User: The target is a quercetin dioxygenase-like cupin family protein from Novispirillum itersonii, and the binder is a nanobody.

Target sequence: MAINLISLAHTLPKEWQGHRAGSLEGTALKLFRMEGTALPEECHPDYTEIFIVLEGEMHLVVNGETETLRAGDMRHIPPSTPHSVLAGSRGVLMILDNEPA

Starting nanobody: QVQLQESGGGLVQPGGSLRLSCAASGTPVNRNTMGWYRQAPGKERELVASISGGGKPYYAESVEGRFTISRDNVKNTLYLQMNSLKPEDTAMYYCRDRFSVSWGQGTQVTVSS

In silico complex, binder last:
């Protein structure tokens, strides 16, 4: 059965509460709702992340440079790359990473 | 609901050691990247160390070689071992899941002679 990820995200009870929508050969598909709250800088040395904005916009800082991602935009975050999410980001975000379960 | 409780801070002389603990409930400490952050008076909060769900650590340059992040998945607790402490390490220390939307009360570390 097909799943609409945007609709699914709007059923999540809290912003930034992750939902594992699926996985493929060790890569997890994680779904989030953004409602304006910033997330502080983080850095992870052992995996790549891919951010995909499905709805709305995300104000992302990567290596100190601010980028705005809109619906349909994808951003690759290599290992050991500091990044953060600025306040005012709203919508639906999908994160792909190979974080173990 | 997710709850994180920091402890283990205190007053210590330069060169001393402290071990901070972060007891978690409502989420496994190995589900997402977990981190220790600190905020000194008049400064912005900064990432000190993190540990990925897979167990790989990251350290800020200012603490590399002196601090060790670890966790105990059975006790559901995150740790920060702080050795060779310097006055510059004086700050309020917080633990956090990468997707948490709030900060706890933190635990104060004061390094002075």
């Amino acid at each position: 059965m097909a799943i609409n990820l945007i609709s699914l995200a709007h059923t999540l009870p809290k912003e930034w509460q992750g939902h594992r929508a699926g996985s493929l050969e060790g890569t997890a598909l994680k779904l989030f709702r953004m409602e304006g709250t910033a997330l502080p800088e983080e850095c992870h040395p052992d995996y790549t992340e891919i951010f995909i904005v499905l709805e709305g916009e995300m104000h992302l800082v990567v290596n100190g440079e601010t980028e705005t991602l809109r619906a349909g935009d994808m951003r690759h975050i290599p290992p050991s790359t500091p990044h953060s999410v600025l306040a005012g980001s709203r919508g639906v975000l999908m994160i792909l990473d190979n974080e173990p379960a | 609901q997710v709850q994180l409780q920091e402890s283990g801070g205190g007053l210590v002389q330069p060169g001393g050691s402290l071990r901070l603990s972060c007891a978690a409930s409502g989420t496994p400490v190995n589900r997402n990247t977990m981190g220790w952050y600190r905020q000194a008076p008049g400064k912005e909060r900064e990432l000190v160390a993190s540990i990925s769900g897979g167990g790989k650590p990251y350290y800020a340059e200012s603490v590399e070689g002196r601090f060790t992040i670890s966790r105990d998945n059975v006790k559901n607790t995150l740790y920060l071992q702080m050795n060779s402490l310097k006055p510059e390490d004086t700050a309020m220390y917080y633990c956090r899941d990468r997707f948490s939307v709030s900060w706890g009360q933190g635990t104060q570390v004061t390094v002075s002679s």

How does the starting design sit?

Model: Every structure and outcome here is a computed prediction, with no laboratory measurement behind it. Numbering runs sequentially along each chain, without an antibody scheme.

The binder's framework residues Y37, L47 and W103 cover the target's P40 to E42. CDR2 follows the target's C43 to D46. In CDR3, R98 forms salt bridges with the target's E42 and E49, while F99 lies against its W16, F32, L39 and I95.

User: The first step mutates the binder from R to Y at position 31 and Y to R at position 58. What happens?

Model: The modelled interface deteriorates sharply, leaving no reliable pose. R31 in CDR1 is peripheral beforehand, whereas Y58 in CDR2 covers the target's C43 and P45. A charged side chain may suit that nonpolar patch poorly, though neither mutation is isolated.

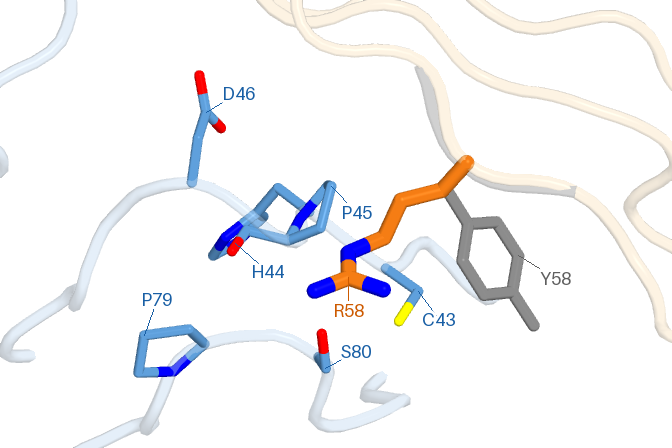
Y to R at position 58, overlaid on the earlier pose near target C43 and P45, with the old side chain gray, the new one orange and the target blue. The close-ups each come from a single predicted structure, whose polar contacts are dashed; the discussion ignores those that don't recur across predictions.

User: And S to H at position 52, with V to I at position 101?

Model: Predicted binding is greatly reduced. In the current lead, S52 hydrogen-bonds to the target's D46 and V101 touches its W16 and T37. The variant cannot be placed confidently, so contacts offer no explanation.

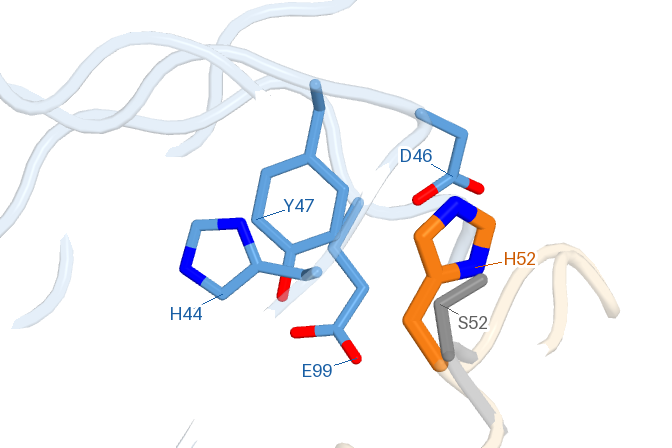
S to H at position 52, overlaid on the earlier pose near target D46 and Y47.

User: What about G to N at position 54 and G to K at position 55?

Model: Predicted binding is improved, and this becomes the current lead. Neither CDR2 glycine offers much contact, nor does N54, but K55 reaches the target's D46, Y47 and N98. A long, positive side chain plausibly suits this acidic neighbourhood. The binder's S52 also switches its hydrogen bond from target D46 to Y47.

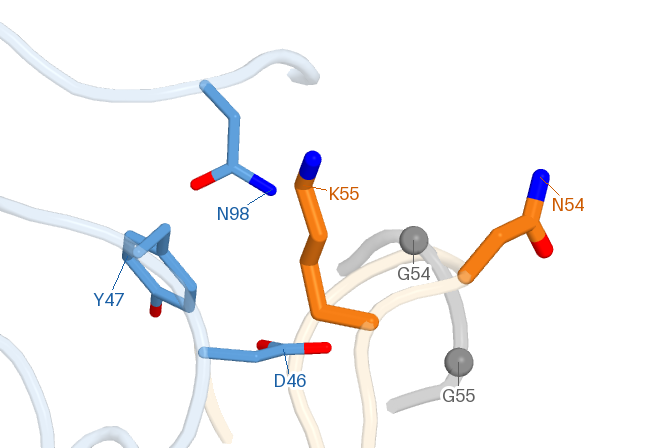
G to N at position 54 and G to K at position 55 near target D46, Y47 and N98, with the old binder overlaid on the new pose.

User: R to I at position 31, and K to G at position 55?

Model: The modelled interface deteriorates. I31 gains contact with the target's A101, but glycine surrenders the lysine's contacts, and CDR2's hydrogen bonds largely revert. That suggests K55 matters, although position 31 changes too.

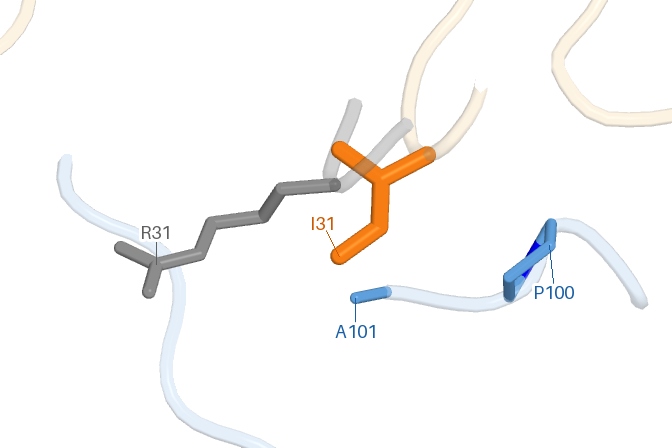
R to I at position 31, beside target P100 and A101.

User: Y to M at position 58, and F to W at position 99?

Model: There is a large reduction in predicted binding. Both replacements keep their predecessors' partners, so the contacts explain little. Nearby, the binder's S52 loses its bond to target Y47, and K56 leaves target P45.

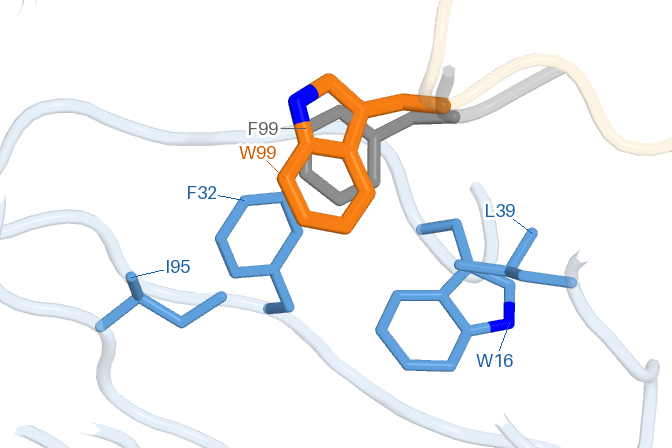
F to W at position 99, among target W16, F32, L39 and I95.

User: S to R at position 52, and R to W at position 96?

Model: The modelled interface improves greatly, making this the current lead. R52 keeps serine's bond to the target's Y47, adding a salt bridge with D97 and a hydrogen bond to N98's backbone, despite the like-charged K30 nearby. In CDR3, W96 extends arginine's contact with target P40 to L39, a nonpolar surface suited to a broad ring.

The pose shifts too: the binder's K55 bonds to target N98, R98 engages target E42 and W16's backbone, and F99 leaves its hydrophobic patch. Neither mutation can take sole credit.

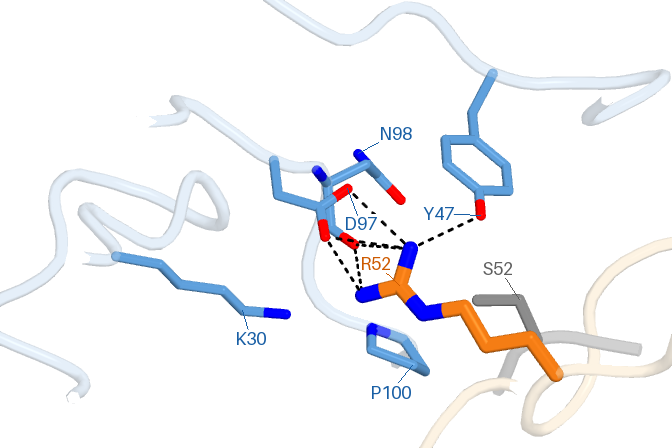
S to R at position 52, among target K30, Y47, D97 and N98.

User: N to L at position 54, and R to H at position 98?

Model: Predicted binding is heavily reduced. L54 makes fuller contact with the target's A101, but H98 has only a hydrogen bond to E42, losing the salt bridge and the bond to W16. Histidine is probably too short and too weakly charged to replace arginine.

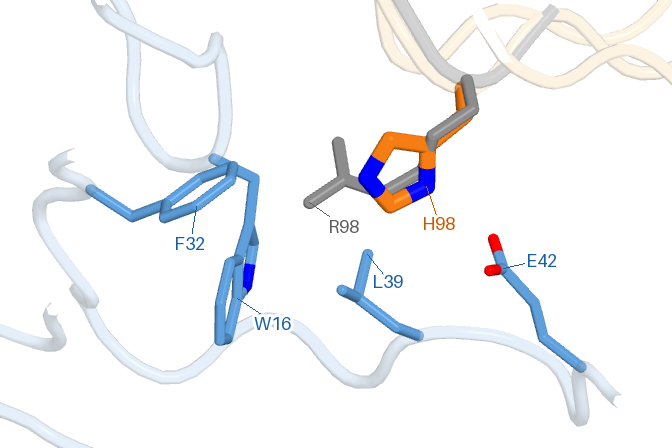
R to H at position 98, near target W16 and E42.

User: S to D at position 100, and V to I at position 101?

Model: A steep deterioration of the modelled interface follows. D100 trades a backbone bond to the target's K14 for a salt bridge, and I101 keeps target W16 while exchanging Q17 for L39. The binder's W96 loses L39 and R98 loses W16, suggesting that CDR3 is unsettled.

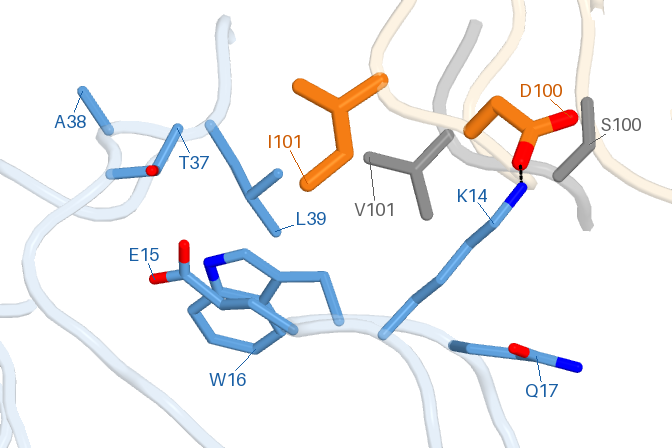
S to D at position 100 and V to I at position 101, near target K14, W16 and L39.

User: K to S at position 55, and Y to G at position 58?

Model: Predicted binding is reduced. Of lysine's target partners, S55 retains only Y47, while G58 loses C43 and merely grazes P45. Both appear too small to cover these surfaces.

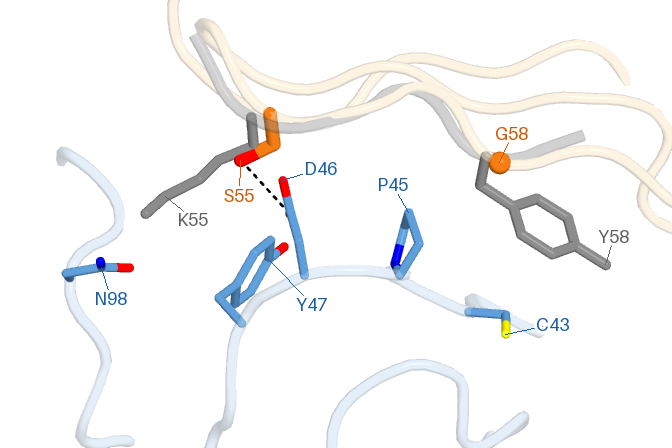
K to S at position 55 and Y to G at position 58, near target C43, P45 and Y47.

User: N to S at position 32, and R to F at position 52?

Model: The modelled interface deteriorates. Position 32 has little contact either way. F52 rests against the target's Y47 and P100 but cannot supply arginine's hydrogen bonds or salt bridge, which is the likelier cost.

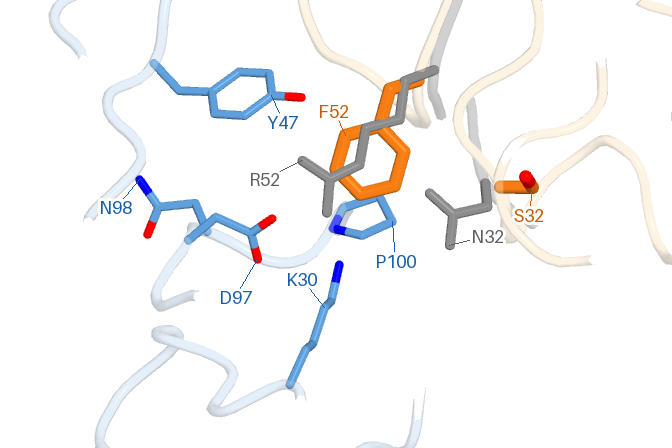
N to S at position 32 and R to F at position 52, near target K30, Y47 and D97.

User: S to D at position 50, and V to Q at position 101?

Model: Predicted binding is much reduced. Position 50 stays in marginal contact, but now puts an acid near the target's acidic E42. Q101 exchanges target Q17 for L39, and the binder's W96, R98 and S100 lose contacts. Either change could be responsible.

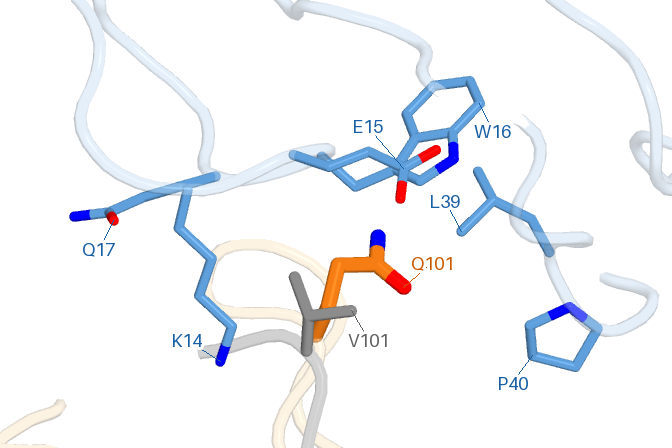
V to Q at position 101, near target W16, Q17 and L39.

User: S to K at position 50, and R to H at position 98?

Model: The modelled interface deteriorates severely, with no dependable placement. Lysine may crowd the spot where S50 skims the target's C43, and histidine again removes the arginine linking target W16 and E42.

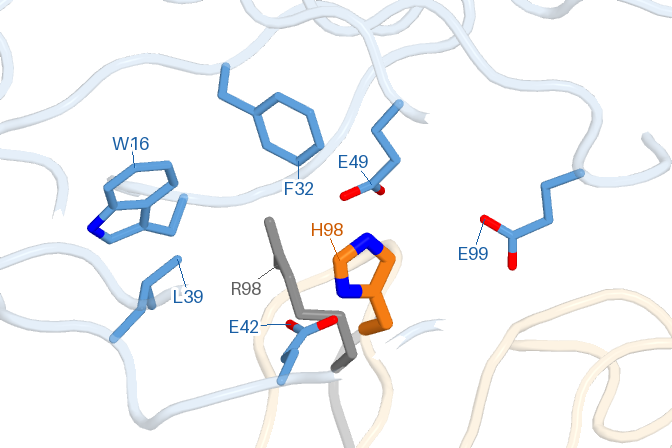
R to H at position 98, near target W16 and E42.

User: K to L at position 56, and V to H at position 101?

Model: Predicted binding is reduced. L56 preserves lysine's contacts with the target's P45 and D46, though without the charge. H101 gains a backbone bond to target K14 and touches L39, while the binder's W96 and R98 again lose L39 and W16. Larger residues at 101 may displace their neighbours.

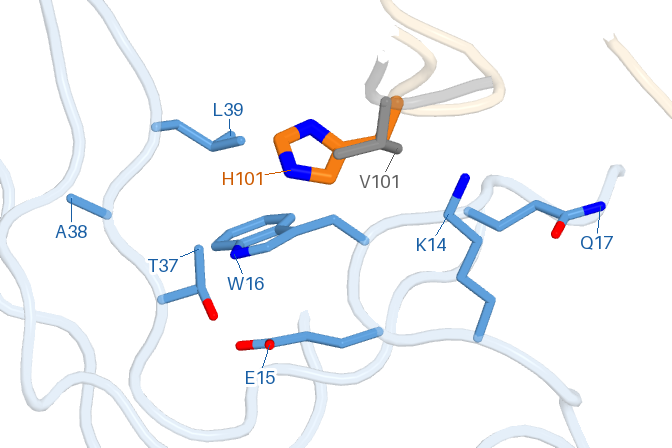
V to H at position 101, near target K14, W16 and L39.

User: Y to E at position 58, and F to Y at position 99?

Model: The modelled interface deteriorates badly, and no trustworthy pose emerges. F99 only brushes the target's Q17 in the current lead, so replacing the ring over target C43 and P45 with a charge seems the likelier cause.

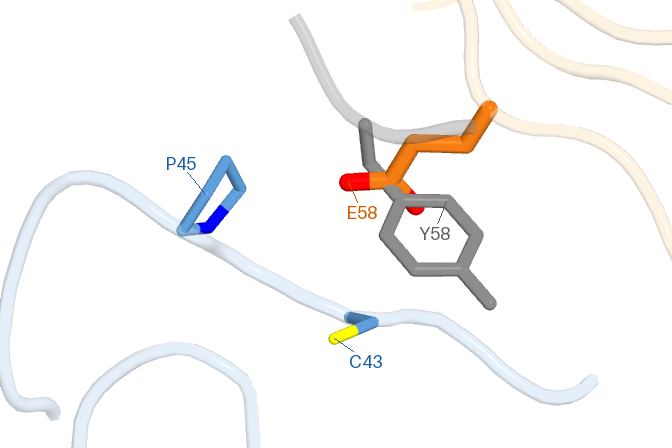
Y to E at position 58, beside target C43 and P45.

User: N to Y at position 32, and F to P at position 99?

Model: Predicted binding is reduced. Y32 gains contact with the target's P100, and position 99 remains marginal. The contacts do not explain the result, though proline might constrain CDR3.

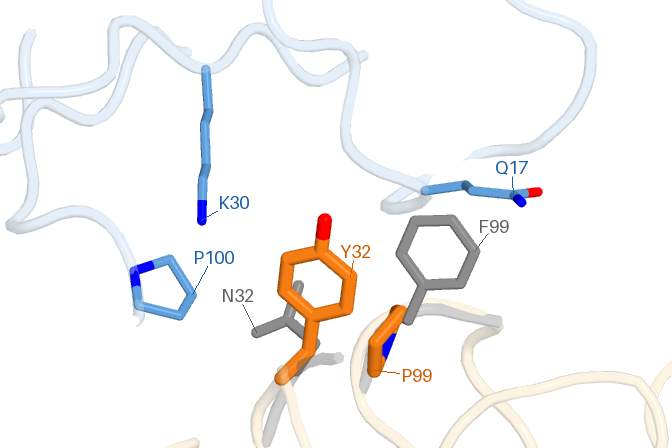
N to Y at position 32 and F to P at position 99, near target Q17 and P100.

User: S to T at position 50, and Y to A at position 58?

Model: The modelled interface deteriorates greatly. T50, like serine, skims the target's C43, while A58 keeps P45 but loses C43. The binder's R52 also loses its bond to target Y47. The missing ring may contribute, but the step with glycine there costs less, so size alone cannot explain it.

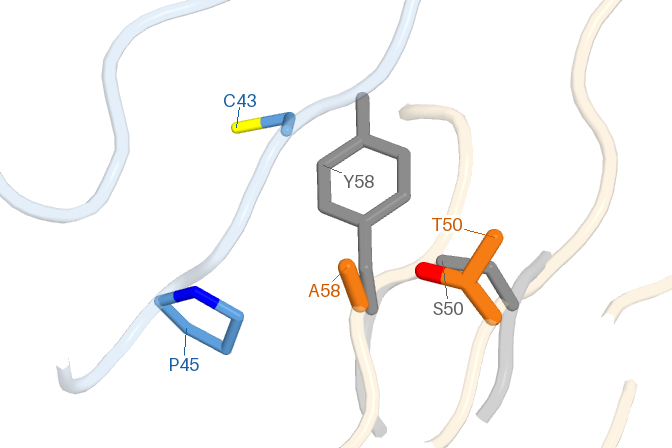
S to T at position 50 and Y to A at position 58, beside target C43 and P45.

User: Which design is best overall?

Model: The one carrying R52, N54, K55 and W96. Its interface is confidently modelled, and predicted binding is greatly improved over the start.

Final sequence: QVQLQESGGGLVQPGGSLRLSCAASGTPVNRNTMGWYRQAPGKERELVASIRGNKKPYYAESVEGRFTISRDNVKNTLYLQMNSLKPEDTAMYYCWDRFSVSWGQGTQVTVSS

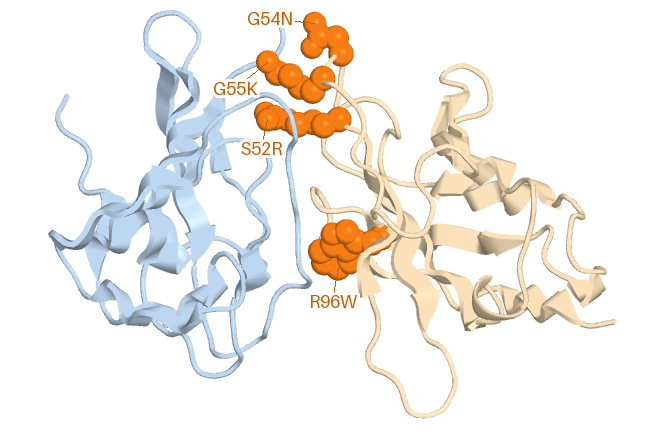
The final complex, with the target pale blue, the binder pale orange and side chains that differ from the start as orange spheres.

User: What does this target want from a binder?

Model: The predictions favor long, positive side chains at binder positions 52 and 55, facing the target's D46, Y47, D97 and N98, and arginine at 98, linking its E42 and W16. They also favor rings over nonpolar surfaces: binder Y58 on target C43 and P45, and W96 on target L39 and P40, supported by the framework's Y37, L47 and W103.

Because mutations come in pairs, individual preferences remain inferences. They point toward keeping the binder's compact S50, S100 and V101, and avoiding replacements for Y58, histidine at 98, and new contacts that cost neighbouring residues theirs.